Target, a bacterial response regulator receiver domain-containing protein: MTIQDRTYNRTSHILVVDDDDTLLKFFKIHLNKFFSRVIVVKNAKEAIETLKDKEIDLVISDIKMPRMDGIQLMKKVKNHDPSIPVFLVSGALLNETQQTAIDTKADGYLKKPFGIDELHDFIDRGIQVRDAYKELLDIIQDKKKFLELIQGKRQLRFIKDEEQRSRAQEIMDHLKAS

Starting design, a 64-residue minibinder: SDSPNETFDDEEFDELFELFKSIIAWAKKRGFSEYIKLEALRAIFRNYGFPGTYRRAHRRFMAQ

This is the structural model for those sequences.
């Protein structure tokens, strides 16, 4: 299968975050052949602003960035909408803490330099995972209250920050009422 | 490794495992590949704070 043979949902919005202008131009040029809305930004602050202003279906982010790195950005994306797949990109060796965060939270990891077919394979699978995630949530809705009460109850026992505990309790109370 | 938040007794885990199985049975009917369904389910469990529980359920499911 060549890149030109791939068919994606043309309405998907892709967010690419990398402080390397050459890579941003590469992503913009190549992904726009398959998607109508590819947004490229140069840092995590702009990425977060974009998430607030636009519907985003998939995020590709470099790990090594000043101020907020791609792993920190991934955590914010997942807090915003956990169904958004996040693919991390790096040319550097990862330490154990970074590797653990990627293994437990990221939807994929691309080592630079990467092949264009590898990039498209990750995007295709990420979009399918996001679609499946949304459908699965609808199915477990009758079980949702039970799962969230158990999750919240266990998390409240180990939350020591009073502000975070209060916010978690508000979420649980809202879910119990629904 | 599992955190204290993910420690369930056997009865609690059995209830969560029945949910896990029913979701997979439904997903089989929708035509998503098994890999895509498992990855989506992993993401849901991760979002609710149960990444270790997902791994435990997945191992038990694959052993059947």
């Amino acid at each position: 299968m060549t890149i030109q043979d791939r068919t994606y949902n043309r309405t998907s919005h892709i967010l690419v975050v990398d402080d390397d202008d050459t890579l941003l131009k590469f992503f913009k040029i190549h992904l726009n052949k398959f998607f109508s809305r590819v947004i490229v930004v140069k840092n995590a602050k702009e990425a977060i602003e974009t998430l607030k202003d636009k519907e985003i279906d998939l995020v590709i982010s470099d790990i090594k960035m000043p101020r907020m790195d791609g792993i920190q950005l991934m955590k914010k994306v997942k807090n915003h909408d956990p169904s958004i797949p996040v693919f991390l990109v790096s040319g550097a060796l990862l330490n154990e803490t970074q590797q653990t965060a990627i293994d437990t939270k990221a939807d994929g990891y691309l080592k630079k330099p990467f092949g264009i077919d590898e990039l498209h394979d990750f995007i295709d699978r990420g979009i399918q995972v996001r679609d499946a995630y949304k459908e699965l949530l609808d199915i477990i809705q009758d079980k949702k209250k039970f799962l969230e009460l158990i999750q919240g109850k266990r998390q409240l026992r180990f939350i020591k920050d009073e502000e975070q505990r209060s916010r978690a309790q508000e979420i649980m109370d809202h879910l119990k009422a629904s | 490794s599992d955190s204290p938040n993910e420690t369930f007794d056997d009865e609690e885990f059995d209830e969560l495992f029945e949910l896990f199985k029913s979701i997979i049975a439904w997903a089989k009917k929708r035509g998503f590949s098994e890999y895509i369904k498992l990855e989506a389910l992993r993401a849901i469990f991760r979002n609710y704070g149960f990444p270790g529980t997902y791994r435990r359920a997945h191992r038990r499911f694959m052993a059947q």

The site is mostly helical. It includes the target's nonpolar and aromatic residues Val129, Ala132, Tyr133, Leu136, Ile140, Phe146 and Leu149, along with the basic residues Arg125, Lys143, Lys145 and Lys153. Every structure and outcome here comes from computation, with nothing measured.

The first candidate changes binder isoleucine 23 to tryptophan in helix 1 and leucine 41 to alanine in helix 2. The starting design has no reliable placement on the target, so neither old residue has contacts to compare. Introducing the pair keeps predicted affinity about the same, and the start remains the best design so far. Trp23 rests against target Leu136, while Ala41 makes no consistent contact. The replacements may each matter little, or they may offset each other.

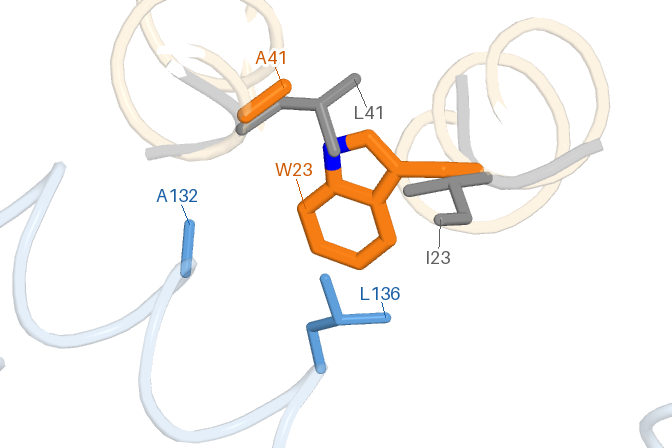
Isoleucine 23 to tryptophan and leucine 41 to alanine, with the old binder overlaid on the new pose, old side chains in gray, new ones in orange, and target Ala132 and Leu136 in blue. Here and below, any dashes link polar atoms that lie close in one sampled model; the text follows the consensus of the predictions, so the two can differ.

The next candidate changes phenylalanine 50 to histidine in a binder loop, again with no earlier contacts to go on. This variant is predicted to lose affinity and is dropped. Its placement is also uncertain, so contacts cannot explain the loss.

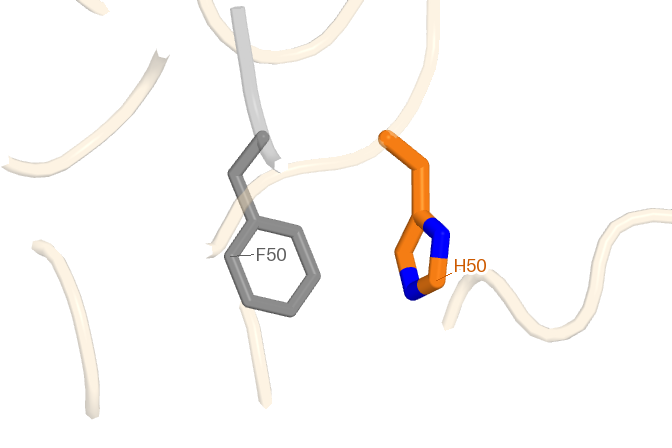
Phenylalanine 50 to histidine, with no target residue near enough to draw.

Another candidate changes threonine 7 to glycine, in the loop near the binder's N terminus, where threonine has no defined partner. Modeling suggests a large gain in affinity, making this the best design so far. The binder now has a defined pose, with the Gly7 backbone hydrogen bonding to target Lys153. Glycine allows backbone angles that are difficult for threonine, which may let the loop settle against the target.

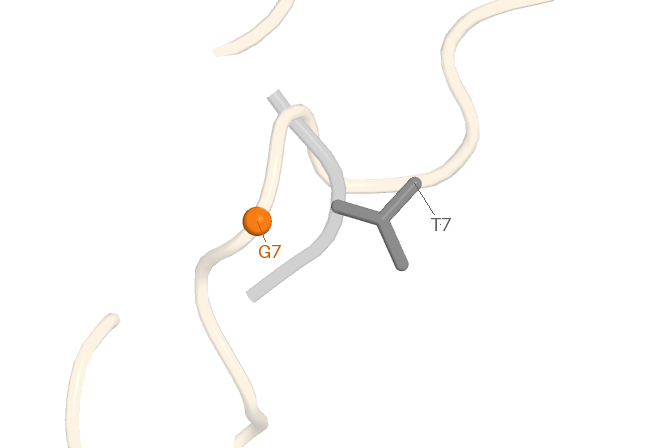
Threonine 7 to glycine, with no target residue near enough to draw.

With Gly7 carried forward, a candidate changes isoleucine 44 to leucine in helix 2. The isoleucine sits against target Tyr133, Leu136, Leu137 and Ile140. In the modeled complex, the variant binds less favorably than the best design so far. Leu44 keeps only Tyr133 and Ile140 of those partners, and the pose shifts. Helix 1 picks up contacts with target Lys143, Phe146 and Ile150, but binder Gly7 and Phe8 both lose target Lys153, and Phe8 also loses Leu149. Moving the side chain's branch point appears to be enough to reseat the binder.

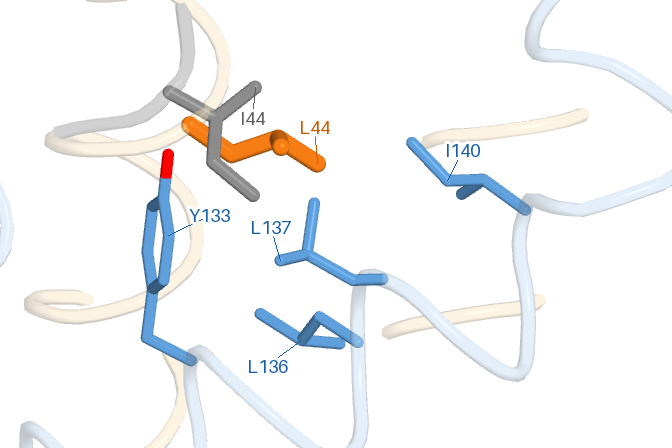
Isoleucine 44 to leucine, beside target Tyr133, Leu136, Leu137 and Ile140.

In helix 1, leucine 19 to alanine shortens a side chain that touches target Lys145 and Phe146. Predicted affinity falls sharply relative to the best design so far. Ala19 still reaches the phenylalanine but not the lysine. A methyl group probably covers too little of the nonpolar surface formed by the ring and the lysine's carbon chain.

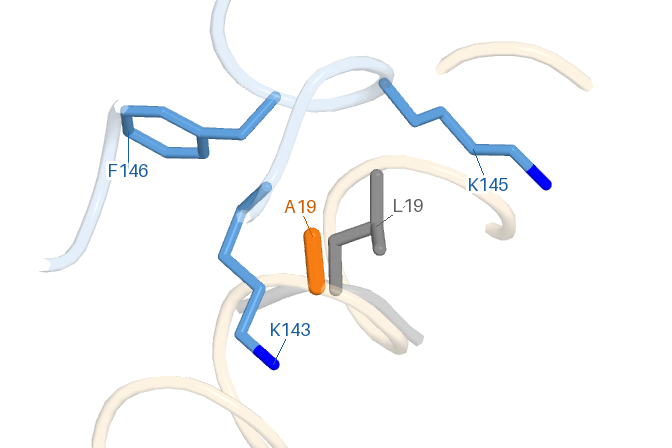
Leucine 19 to alanine, beside target Lys143, Lys145 and Phe146.

The next replacement is phenylalanine 8 to glutamine, at a loop position in contact with target Leu149, Ile150 and Lys153. It is expected to make the design bind far worse. The model no longer places the binder reliably, suggesting that the ring is a hydrophobic anchor for which a polar amide is a poor substitute.

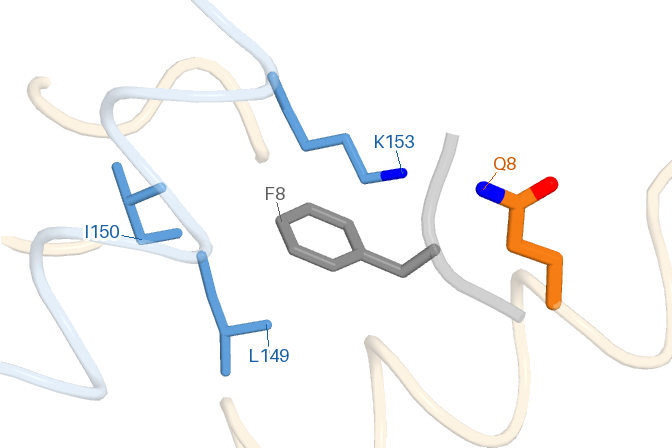
Phenylalanine 8 to glutamine, overlaid on the earlier pose beside target Leu149, Ile150 and Lys153.

Alanine 40 to tryptophan enlarges a helix 2 residue that lies against target Ala132 and Tyr133. Introducing it greatly lowers predicted affinity. No dependable pose remains. The helix probably approaches the target too closely here to fit an indole ring without moving.

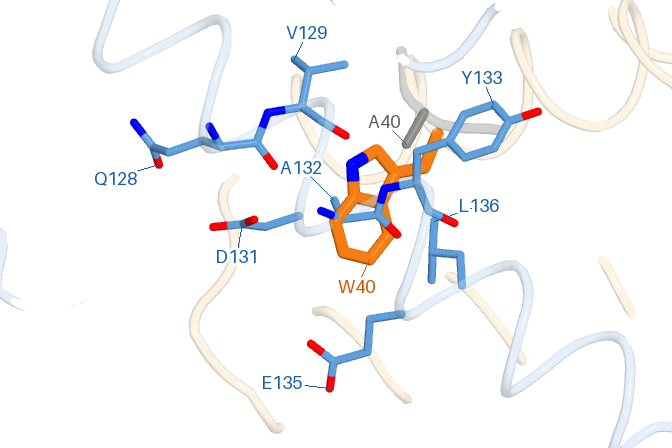
Alanine 40 to tryptophan, overlaid on the earlier pose among target residues including Val129, Ala132, Tyr133 and Leu136.

Back at the binder residue that meets target Tyr133, Leu136, Leu137 and Ile140, a candidate changes isoleucine 44 to methionine. The variant loses a great deal of computed affinity, and its position on the target becomes uncertain. Methionine and leucine are both hydrophobic, so this patch seems to select for isoleucine's compact, beta-branched shape as well.

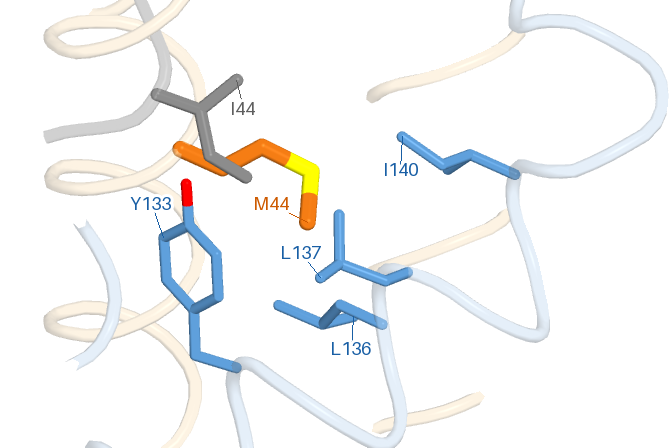
Isoleucine 44 to methionine, beside target Tyr133, Leu136, Leu137 and Ile140.

One candidate combines phenylalanine 8 to aspartate with asparagine 47 to phenylalanine. The old ring touches target Leu149, Ile150 and Lys153, and the asparagine, in helix 2, touches target Pro82. Modeling suggests a large loss of affinity, with no clear pose left. Removing Phe8 could be sufficient, given the glutamine result, but the share due to Phe47 is unknown.

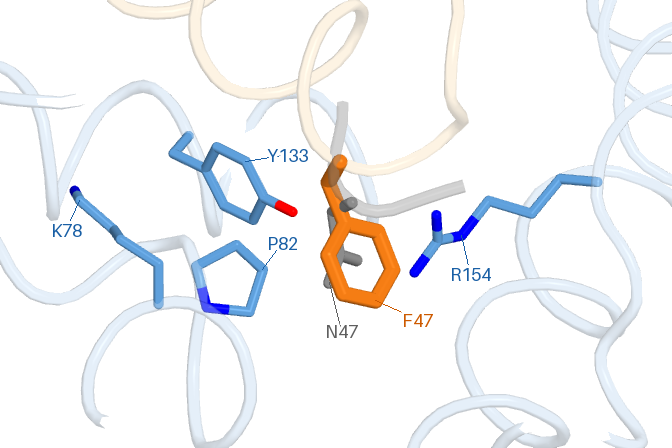
Asparagine 47 to phenylalanine, beside target Lys78, Pro82, Tyr133 and Arg154.

Next come alanine 40 to glycine and leucine 41 to glycine together. The alanine contacts target Ala132 and Tyr133, and the leucine contacts target Leu136. In the modeled complex, this variant binds far less favorably than the best design so far and has no settled placement. Adjacent glycines remove packing surface and may also loosen helix 2, though their separate effects cannot be told apart.

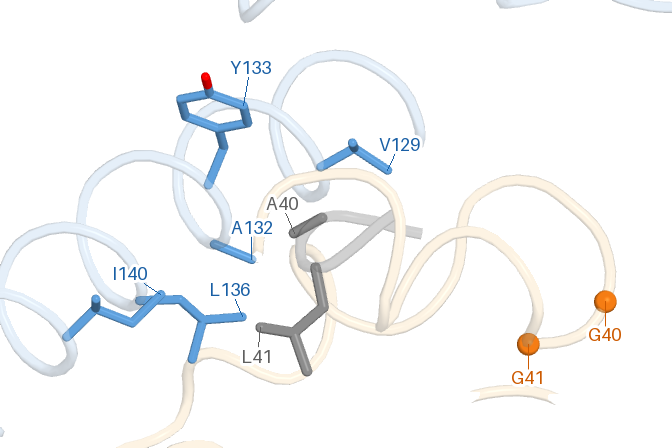
Alanine 40 and leucine 41 to glycine, overlaid on the earlier pose near target Ala132, Tyr133 and Leu136.

Also in helix 2, isoleucine 36 to tryptophan is paired with asparagine 47 to valine. The isoleucine rests on target Gln128 and Val129, and the asparagine on target Pro82. Predicted affinity falls steeply, and no trustworthy contacts can be read. Tryptophan may crowd the target helix, valine may suit the binder helix poorly, or both.

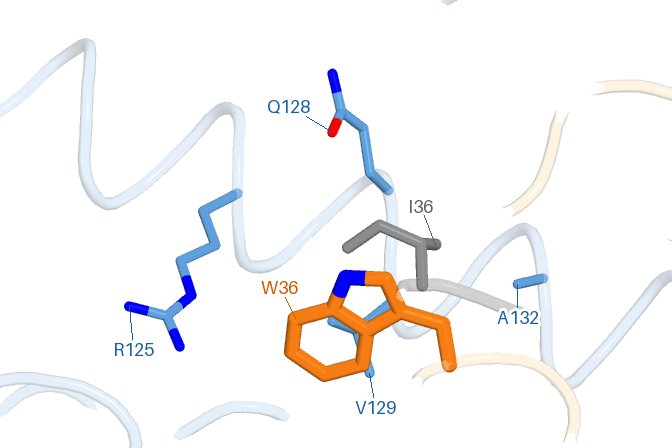
Isoleucine 36 to tryptophan, beside target Arg125, Gln128, Val129 and Ala132.

The following candidate changes tryptophan 26 to aspartate in helix 1 and asparagine 47 to aspartate in helix 2. The old residues touch target Ile139 and Pro82, respectively. The pair is predicted to make the design bind better, and this becomes the best design so far. Asp26 keeps the Ile139 contact and adds a salt bridge to target Lys143. Asp47 trades the proline for a hydrogen bond to target Tyr133, and binder Glu39 now reaches target Val129. Added negative charge plausibly suits this lysine-rich site, but neither replacement can take the credit alone.

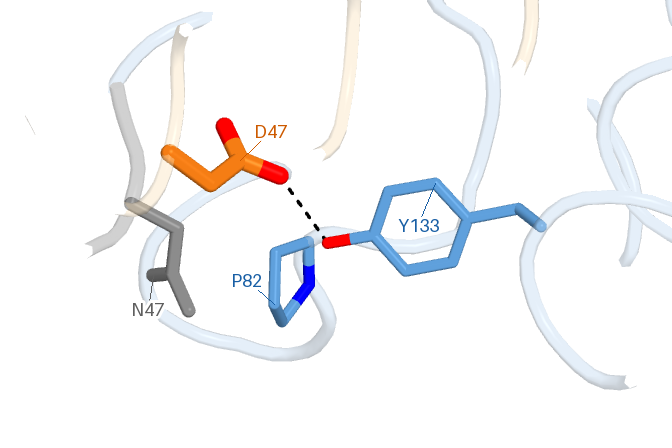
Asparagine 47 to aspartate, beside target Pro82 and Tyr133.

With both aspartates carried forward, phenylalanine 50 to tryptophan alters a loop residue lying against target Ile150, Lys153, Arg154 and Arg157. Introducing it lowers predicted affinity. Trp50 retains the isoleucine and lysine but loses both arginines. Binder Gly49 also loses its backbone hydrogen bond to target Arg157, and binder Ile23 comes away from target Phe146. The larger ring probably disturbs how the loop sits.

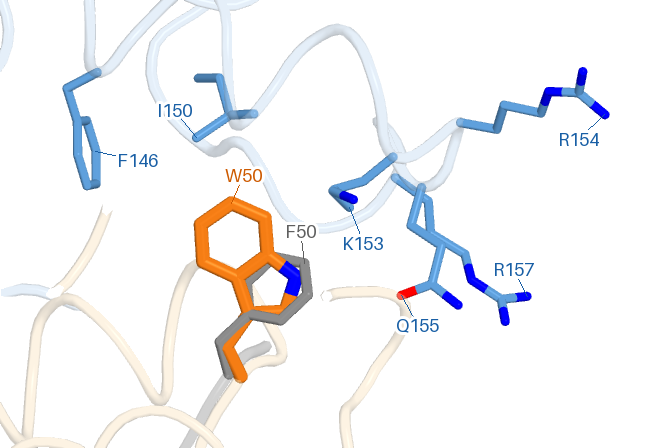
Phenylalanine 50 to tryptophan, among target residues including Ile150, Lys153, Arg154 and Arg157.

Isoleucine 36 to glutamate puts a charge where the binder meets target Gln128 and Val129. The variant suffers a large loss of computed affinity and cannot be placed with confidence. Although target Arg125 is nearby, this position seems to need nonpolar packing, and the earlier tryptophan pairing hints that size matters too.

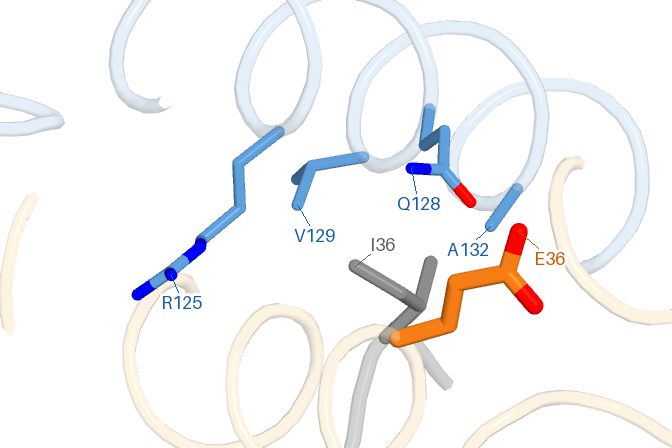
Isoleucine 36 to glutamate, overlaid on the earlier pose beside target Arg125, Gln128, Val129 and Ala132.

Another candidate joins alanine 40 to tryptophan with phenylalanine 50 to glutamine. The alanine touches target Ala132 and Tyr133, while the phenylalanine touches target Ile150, Lys153, Arg154 and Arg157. Modeling suggests that affinity drops greatly. The binder takes a different pose, with Trp40 against target Val129, Tyr133 and Leu136 and Gln50 without a lasting partner. The indole apparently finds room only in a new arrangement, while the loop gives up its aromatic packing.

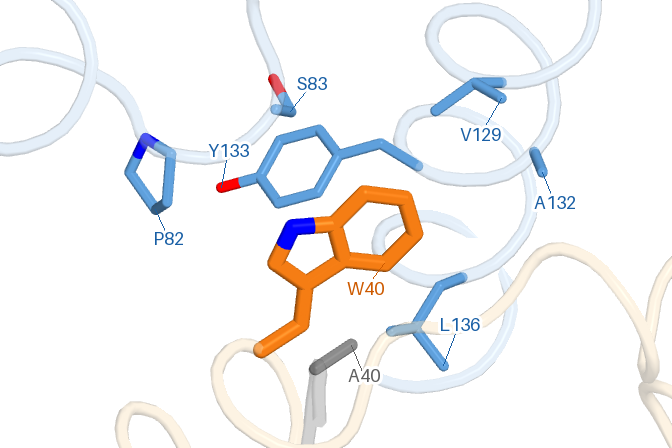
Alanine 40 to tryptophan, with the old binder overlaid on the new pose near target Val129, Ala132, Tyr133 and Leu136.

In helix 2, tyrosine 35 to glutamate comes with aspartate 47 to asparagine. The tyrosine only grazes target Arg125, and the aspartate hydrogen bonds to target Tyr133. In the modeled complex, this variant binds more favorably than the best design so far and takes its place. Glu35 lies along target Arg125 and forms a salt bridge with it. The same arginine gains packing from binder Ile36 and a salt bridge from binder Glu39, while Asn47 returns to target Pro82. The network around the arginine is the likely benefit, though Glu35 is not tested alone.

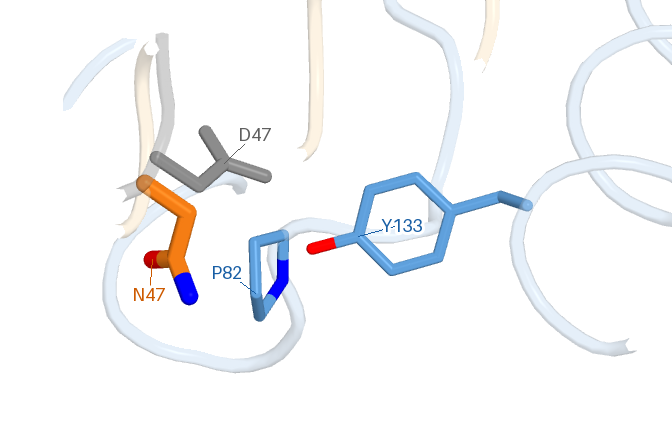
Aspartate 47 to asparagine, beside target Pro82 and Tyr133.

From that design, a candidate changes aspartate 26 to lysine and isoleucine 44 to leucine. The aspartate touches target Ile139 and pairs with Lys143, and the isoleucine contacts target Tyr133, Leu136, Leu137 and Ile140. Predicted affinity falls sharply. Lys26 keeps target Ile139 but loses the salt bridge, and Leu44 now meets target Tyr133, Leu137 and Phe146. Binder Leu16 gains target Phe146, and binder Asn47 hydrogen bonds to the backbone of target Pro82, but binder Ile23 and Glu35 lose their packing against target Lys143 and Arg125, respectively. Repulsion between the lysines may compound the poorer fit already seen with Leu44.

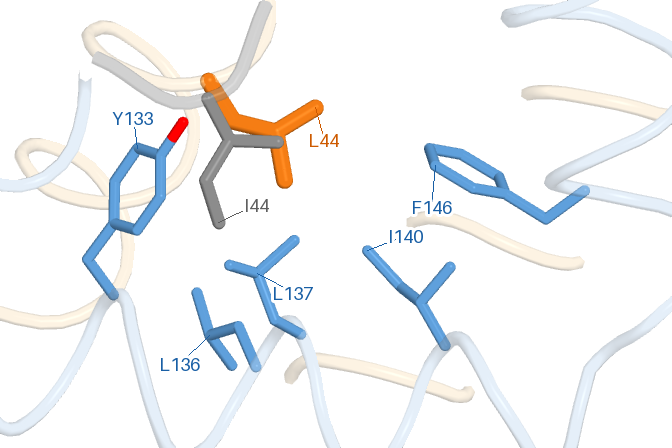
Isoleucine 44 to leucine, beside target Tyr133, Leu136, Leu137, Ile140 and Phe146.

The best design overall carries threonine 7 to glycine, tryptophan 26 to aspartate and tyrosine 35 to glutamate. It is predicted to bind far better than the start, and its interface is modeled with confidence.

Final design: SDSPNEGFDDEEFDELFELFKSIIADAKKRGFSEEIKLEALRAIFRNYGFPGTYRRAHRRFMAQ

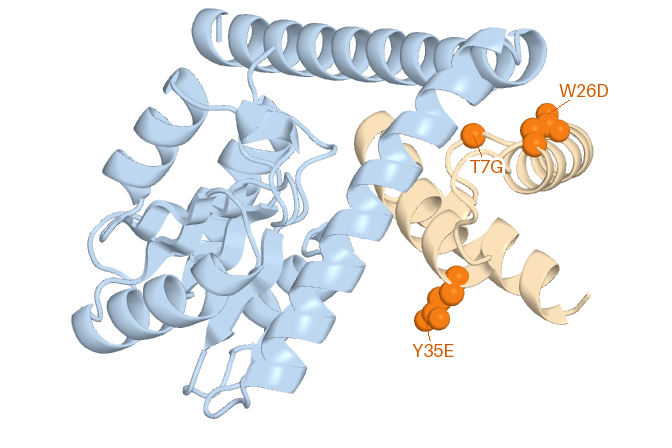
The final complex, with the target in pale blue, the binder in pale orange, and side chains that differ from the start as orange spheres.

Against this target, the predictions favor a closely fitted nonpolar center. On the binder, that means isoleucine at 44 for the patch around target Tyr133 and Leu136, a small alanine at 40, isoleucine at 36, and a side chain with leucine's reach at 19. In the binder's loops, they favor glycine at 7 and phenylalanines at 8 and 50, all engaging target Lys153. Around this center, they favor acidic residues at binder positions 26 and 35, facing target Lys143 and Arg125, although that evidence comes from paired replacements. Both asparagine and aspartate at binder position 47 appear in improved designs.

The predictions argue against bulk at binder position 40, adjacent glycines in helix 2, polar replacements for Phe8 or Ile36, and probably positive charge at 26. Even conservative replacements, such as leucine at 44 or tryptophan at 50, cost predicted affinity, so side-chain shape deserves as much attention as hydrophobicity.